Minibinder variants against methylated-DNA--protein-cysteine methyltransferase

The target is methylated-DNA--protein-cysteine methyltransferase: MLKPLHGHGVIMRRMYYYQTPIGKIGMAEEDGFITNLWFPGTPAPVDADLWETPVLKRAAKQLGGYFAGGKHPFTVPLAPKGTEFMQSVWAELQKIPCGTTVSYQEIACRVGKKNAARAVGLANNKNPIPILIPCHRVIGKNGQLTGYRGGLAMKQKLLDLEKSG

The starting minibinder is: PLVDLPDDRAALEALVRRLAREMVRRRAEIRARAAAGDPDAEEEEDDLVDMFYEIQMYIYDEKPFPGVGRFYDDGEPEFDAFRRR

Structure prediction before any mutation:
Amino acid sequence: MLKPLHGHGVIMRRMYYYQTPIGKIGMAEEDGFITNLWFPGTPAPVDADLWETPVLKRAAKQLGGYFAGGKHPFTVPLAPKGTEFMQSVWAELQKIPCGTTVSYQEIACRVGKKNAARAVGLANNKNPIPILIPCHRVIGKNGQLTGYRGGLAMKQKLLDLEKSG
Amino acid sequence: PLVDLPDDRAALEALVRRLAREMVRRRAEIRARAAAGDPDAEEEEDDLVDMFYEIQMYIYDEKPFPGVGRFYDDGEPEFDAFRRR
């Protein structure tokens, strides 16, 4: 019986992989909260056991609905790790409706840091849970696509998916 | 340039607080120049504020102690002086 080591100073992080229309994505969770999502071809960003949990199943189901054209907001619990500034940016990203976009400057204003639009862009690019936290919905003031962890082609693909057709 | 980041949490917190105090001081100097008519001051303020958050994000990436993001924020009272009332 090896129960005593479970949970005693060991991080109980779990991950699993899911086939989607954009390829095989990975997701990780800790203590019932999604912490990471990574695009195909990227190594797992965290050390975690390969084990599908109820919250990973729920996130995967919601992603399946999203790729099928669903517009409902994601409701799976999220716990992205980062500085308070990063977390404030990611919280504002979650308010951007599917099918819409906002500028980096608008996000900077919403977080109360109007002078920090470039830092907002960096925080946006450091988003550990893309898609569920919709960093792809932030674009340049003149509509240009800039920086994205999955690449600009992926950013455009996600934006195109969200347009009703 | 933060080549010599402290290894322990308390020293890292002290470093971040020193950087925040320097940022507040430099921001006040920039604003005084703006009031005196310096046309470059507004862009300099943007650059300073951006740099402060970029440095905090760099420190977090290099030394991601649990809860570290809370002490790197501009939640210090000096930064809150710029919030809308």
């Amino acid at each position: 019986m090896l129960k005593p080591l479970h949970g005693h100073g060991v991080i109980m992080r779990r991950m699993y992989y899911y086939q989607t229309p954009i390829g095989k994505i990975g997701m990780a969770e800790e203590d019932g909260f999604i912490t990471n999502l990574w695009f195909p071809g990227t190594p797992a960003p965290v050390d975690a056991d390969l084990w599908e949990t109820p919250v990973l199943k729920r996130a995967a189901k919601q992603l399946g609905g999203y790729f099928a054209g669903g517009k409902h907001p994601f409701t799976v619990p999220l716990a992205p790790k980062g500085t308070e500034f990063m977390q404030s940016v990611w919280a504002e990203l979650q308010k951007i409706p599917c099918g819409t976009t906002v500028s980096y400057q608008e996000i900077a204003c919403r977080v109360g840091k109007k002078n920090a639009a470039r830092a907002v862009g960096l925080a946006n690019n450091k988003n550990p849970i893309p898609i569920l936290i919709p960093c792809h919905r932030v674009i340049g003031k003149n509509g240009q696509l800039t920086g994205y962890r999955g690449g600009l082609a992926m950013k455009q693909k996600l934006l195109d998916l969200e347009k009703s057709g | 340039p933060l080549v010599d980041l402290p290894d322990d949490r308390a020293a890292l917190e002290a470093l971040v607080r020193r950087l925040a105090r320097e940022m507040v001081r430099r921001r006040a100097e920039i604003r005084a120049r703006a009031a005196a008519g310096d046309p470059d001051a507004e862009e300099e303020e943007d650059d300073l504020v951006d740099m402060f958050y970029e440095i905090q994000m760099y420190i977090y990436d290099e030394k991601p102690f649990p809860g570290v993001g809370r002490f790197y924020d501009d939640g210090e009272p000096e930064f809150d002086a710029f919030r809308r009332r």

All structures and effects on binding here are computed predictions, not measurements.

The R70G mutant should bind the target less avidly than its parent, the starting design. Arg70 sits in a binder loop and only grazes the target's Glu84, yet with glycine there the binder cannot be placed reliably. So faint a contact hardly explains this, though glycine may loosen the loop.

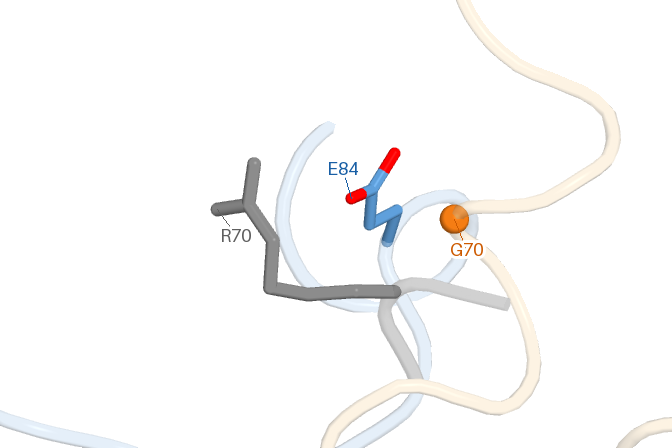
R70G on the parent's pose near target Glu84, with the old side chain gray, the new residue orange and the target's residues blue. Each close-up shows one of several predicted models, with close polar atoms joined by dashes; the text goes by what most predictions agree on, which may be fewer bonds.

For binding to the target, D50Y+D61Y+Y72S is predicted to be detrimental. On the binder's second helix, Asp50 hydrogen-bonds to the backbone of target Arg118 and Ala119 and forms a salt bridge with Arg118, while Asp61 pairs with target Lys126. The binder's loop residue Tyr72 has no lasting contact. The mutant has no dependable pose, plausibly because two bulky, neutral rings replace acids that face positive charges.

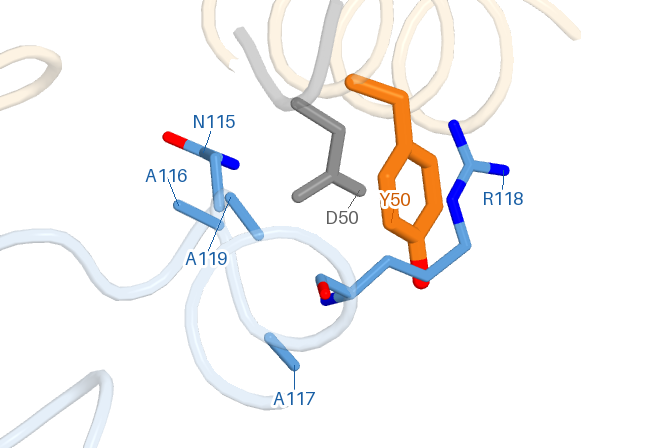
D50Y on the parent's pose, beside target Asn115 through Ala119.

With R27P+D50S+M57F, modelled binding deteriorates versus the parent. Arg27, on the binder's first helix, hydrogen-bonds to target Asn115, and Met57, on the second, nestles among target Phe85, Met86, Ala119, Leu122, Ala123 and Lys126. Proline could disrupt the helix, serine may fall short of the backbone that Asp50 reaches, and phenylalanine may be too rigid for the methionine's site. The mutant's placement is uncertain, and any of the three could be responsible.

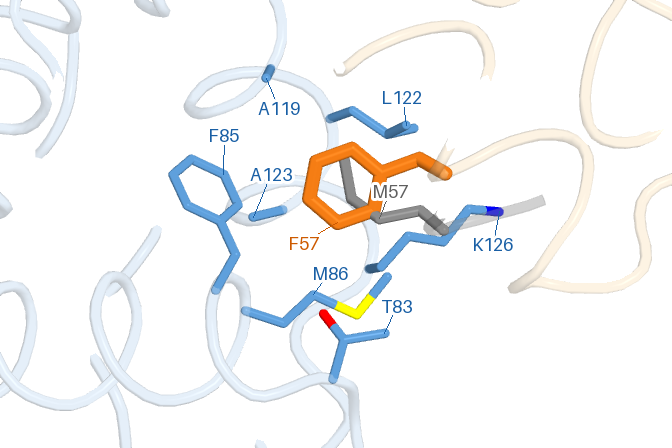
M57F among target Phe85, Met86, Ala119, Leu122, Ala123 and Lys126.

Modelling suggests that, upon E45D+Y53F+R70Y, the binder loses affinity for the target. Of the three original residues, only Tyr53 on the second helix is well engaged, lying against target Phe85, Lys113, Ala116 and Ala119. Binder Glu45 and Arg70 merely brush target Asn115 and Glu84, respectively. Phenylalanine keeps the ring and drops the hydroxyl, but with two other changes and no trustworthy pose, we cannot conclude that the hydroxyl matters.

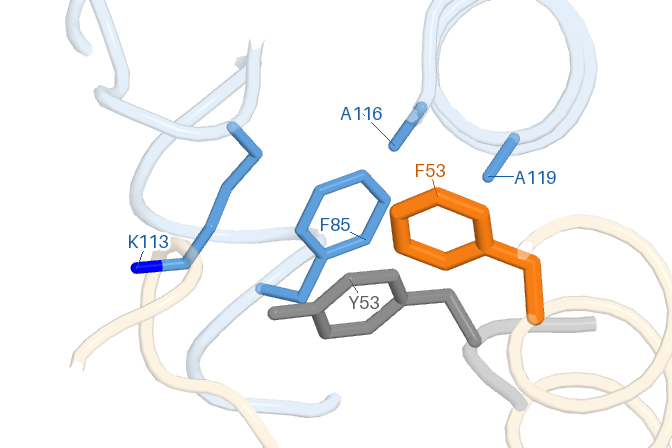
Y53F on the parent's pose, with target Phe85, Lys113, Ala116 and Ala119.

The expected consequence of D47E+M57E+R70G is weakened binding, and no clear binding mode emerges. Binder Asp47, on the second helix, forms a salt bridge with target Arg118, and glutamate keeps that charge on a longer arm. Glu57 would bring a carboxylate into the largely hydrophobic site of the binder's methionine, which is probably costly. However, R70G is already unfavorable alone.

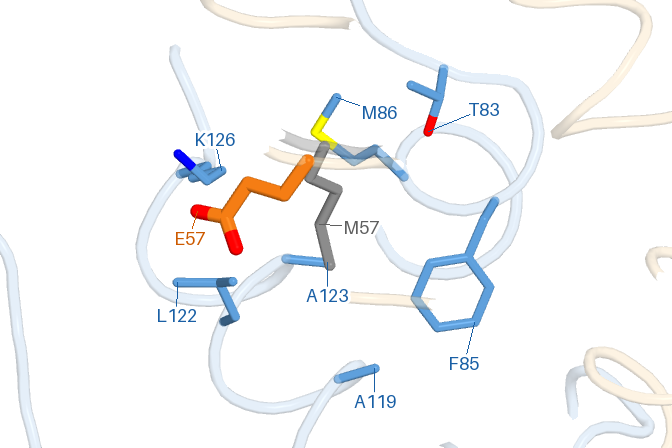
M57E on the parent's pose, surrounded by target Phe85, Met86, Ala119, Leu122 and Ala123.

The E45K mutant has decreased computed affinity relative to the parent. Glu45, on the binder's second helix, only skims target Asn115, so the contacts do not explain why the pose becomes uncertain. One possibility is electrostatic: this part of the target carries Lys113 and Arg118 and may disfavor another positive charge nearby.

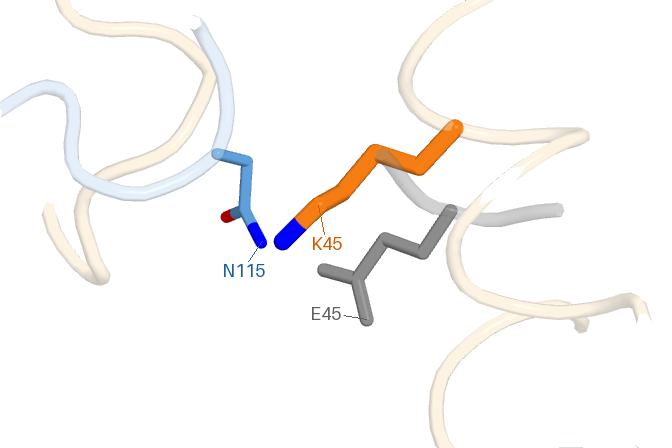
E45K on the parent's pose, next to target Asn115.

The V49Q+M57L+G69Y mutant should bind less avidly than the parent. Binder Val49 rests against target Asn115 and Ala116, and the binder's loop residue Gly69 lies just within reach of target Gly82, Thr83 and Glu84. Glutamine adds length and polarity, tyrosine adds bulk, and branched leucine may fill the Met57 site less well. Without a settled pose, these remain guesses.

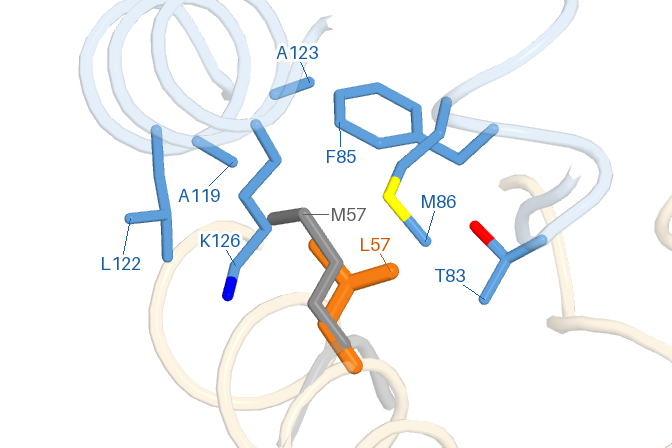
M57L on the parent's pose, facing target Phe85, Met86, Ala119, Leu122 and Ala123.

R27H+D50L+D61E is predicted to be detrimental to binding, and leaves the binder without a well-defined position. Leucine cannot make the side-chain hydrogen bonds that binder Asp50 makes to the target backbone. Histidine may also be too short to reach target Asn115, while glutamate keeps the charge facing target Lys126 but alters its reach.

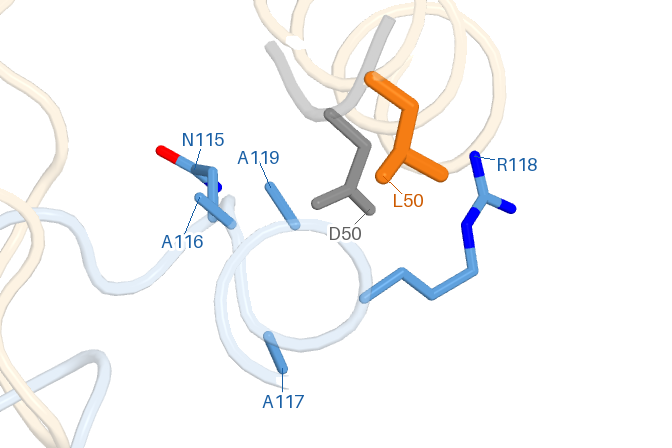
D50L on the parent's pose, against target Asn115 through Ala119.

With D46T+D50K+Y60L, predicted binding deteriorates versus the parent. Binder Asp46 hydrogen-bonds to target Asn115. Further along the same helix, Tyr60 lies across target Lys81, Gly82, Thr83 and Met86 and hydrogen-bonds to the Gly82 backbone. Leucine has neither the ring nor the hydroxyl, threonine may miss the asparagine, and lysine would put a positive charge beside target Arg118. No convincing complex is modelled.

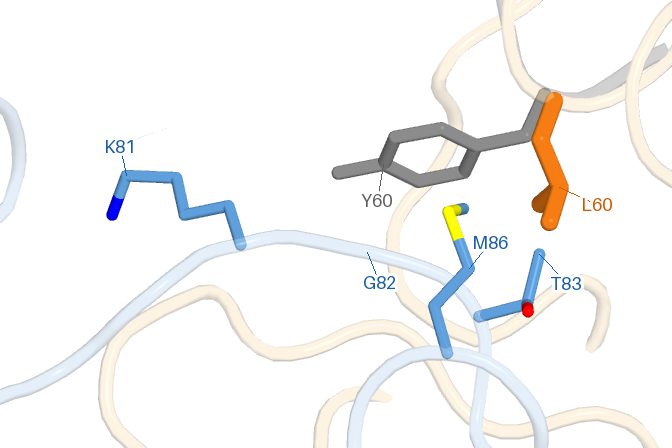
Y60L on the parent's pose, with target Lys81, Gly82, Thr83 and Met86.

Modelling suggests that, upon D50N, the binder gains a great deal of affinity. Asn50 gives up the salt bridge to target Arg118, but still sits against target Ala116 and Arg118, keeps the hydrogen bonds to the Arg118 and Ala119 backbone, and adds one to the backbone of target Asn115. An amide can both donate and accept hydrogen bonds, which probably suits this stretch of main chain better than a carboxylate of the same size. The pose also shifts, bringing binder Glu54 against target Arg118 and Ala119, and binder Tyr58 against target Leu122. This mutant becomes the parent.

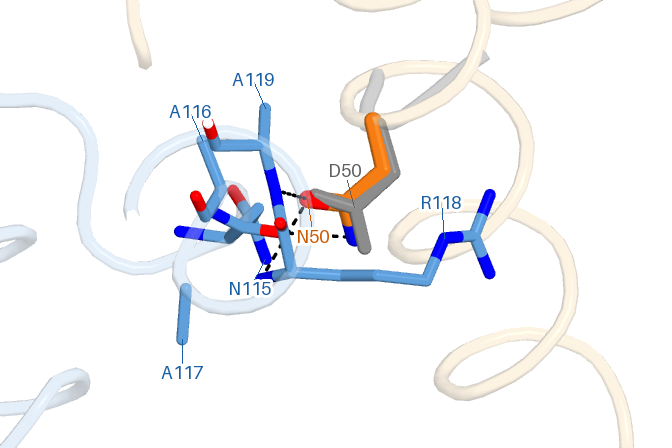
D50N beside target Asn115 through Ala119.

The computed consequence of D47A is greatly weakened binding, so the parent keeps Asp47. Alanine loses the salt bridge to target Arg118 and makes no stable contact in its place. As the binder shifts, its Glu54 leaves target Ala119, its Tyr58 leaves target Leu122, and its Pro66 loses a main-chain hydrogen bond with target Glu84. With position 50 now neutral, Asp47 may be especially important for holding the arginine.

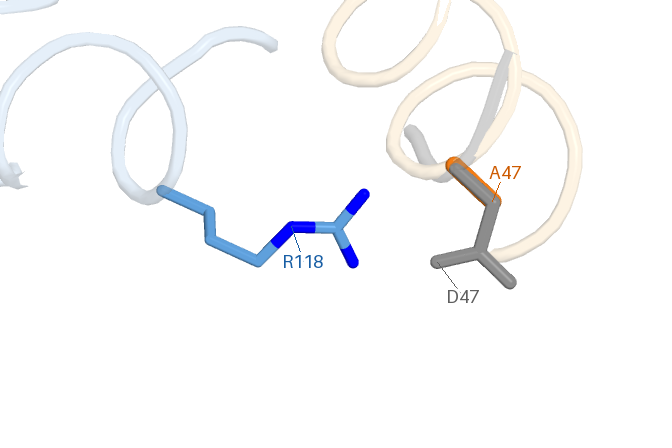
D47A opposite target Arg118.

The Q56E+Y58F+R84Y mutant has increased predicted affinity relative to the parent. On the binder's second helix, Gln56 scarcely reaches target Thr83, whereas Glu56 settles against it, and Phe58 gives up the tyrosine's contact with target Leu122. The binder's loop position 84 makes no persistent contact as either arginine or tyrosine. The pose moves, pressing binder Glu45 against target Asn115 and breaking the bond between binder Pro66 and target Glu84. These mixed gains and losses do not single out a cause. All three changes join D50N in the new parent.

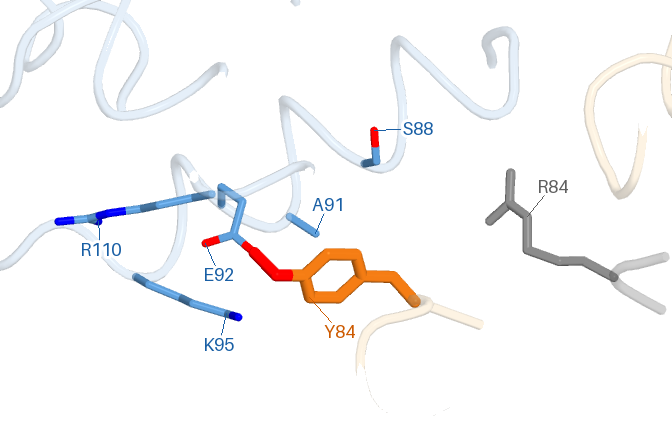
R84Y, with the old binder laid onto the new pose, and target Ser88, Ala91, Glu92, Lys95 and Arg110.

The N50M+E56R+R70H mutant should bind far less avidly than the parent, and its docking is unresolved. Methionine cannot reproduce the hydrogen bonds from binder Asn50 to the target backbone, and arginine reverses the charge beside target Thr83. Binder Arg70 makes a backbone hydrogen bond to target Glu84 in this parent, which histidine could in principle retain. Losing the amide is a likely contributor, though it is not isolated here.

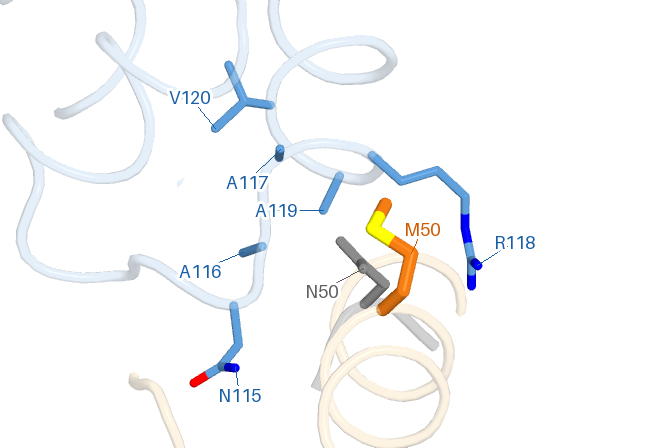
N50M on the parent's pose, alongside target Asn115 through Val120.

For binding, E56D+Y60R+R70E is predicted to be strongly detrimental. In a shifted pose, the binder's shorter Asp56 only grazes target Thr83. Binder Arg60 touches Thr83 but loses the tyrosine's contacts with target Lys81, Gly82 and Met86, including the hydrogen bond, and binder Glu70 no longer holds target Glu84, whose charge it shares. Together the changes appear to loosen the grip on this end of the site.

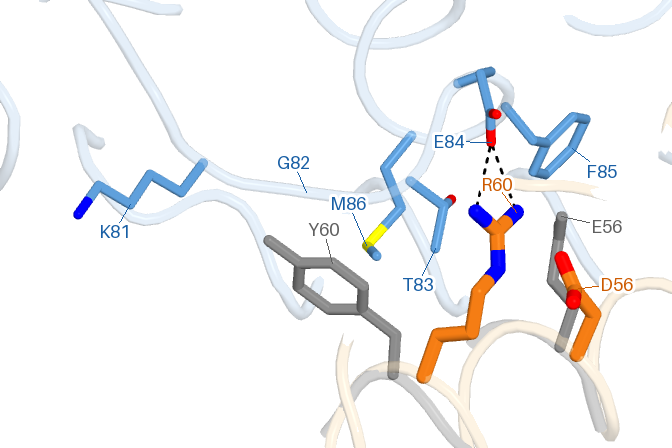
Y60R and E56D with target Lys81 through Met86.

With D46L+E56H+M57L, modelled binding deteriorates sharply versus the parent, and no reliable pose remains. Leucine at binder position 46 cannot make the aspartate's hydrogen bond to target Asn115, and histidine replaces the acid lying against target Thr83. Leucine at 57 may again fit the hydrophobic site poorly, but its share of the loss cannot be separated from the others.

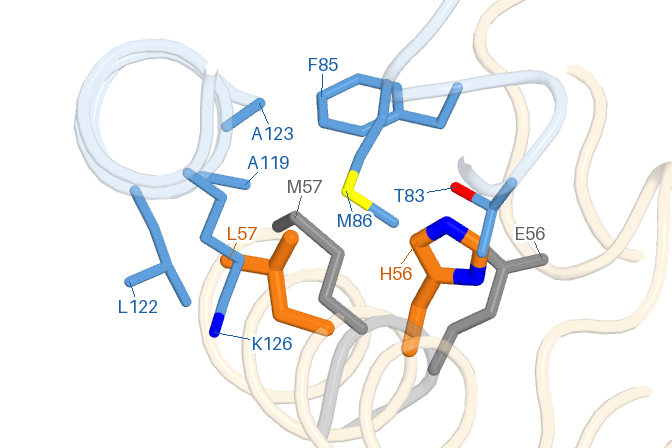
M57L and E56H on the parent's pose, near target Thr83, Phe85, Met86, Ala119 and Leu122.

The best design overall is D50N+Q56E+Y58F+R84Y, which has a confidently modelled interface and is predicted to bind far better than the start: PLVDLPDDRAALEALVRRLAREMVRRRAEIRARAAAGDPDAEEEEDDLVNMFYEIEMFIYDEKPFPGVGRFYDDGEPEFDAFRYR

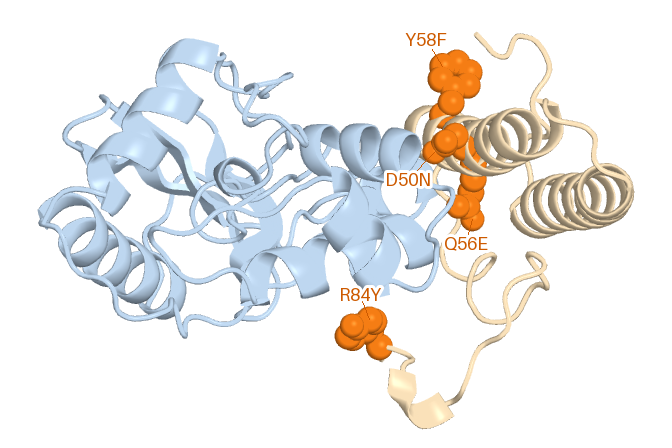
The final complex, with the target pale blue, the binder pale orange and the side chains that differ from the start as orange spheres.

The predictions favor a binder whose second helix carries the interface, with polar groups around target Asn115 and Arg118 and hydrophobic ones against target Phe85, Met86 and Leu122. The clearest preferences, each from a single change, are asparagine at binder position 50, to hydrogen-bond with the target backbone, and aspartate at 47, to pair with target Arg118. Single changes also argue against lysine at 45 and glycine at 70.

The remaining preferences rest on contacts and combined changes, so they are less certain. They favor a flexible, hydrophobic methionine at 57, tyrosine at 53 against target Phe85 and Lys113, and tyrosine at 60 across the target's Lys81 to Thr83 loop. Around these, binder Arg27 and Asp46 hydrogen-bond to target Asn115, binder Glu56 meets target Thr83, and binder Glu54, Asp61 and Asp74 pair with target Arg118, Lys126 and Lys113, respectively. The predictions disfavor combinations that put a bulky, hydrophobic or positive side chain at 50, replace Met57, or remove the aromatic ring at 60.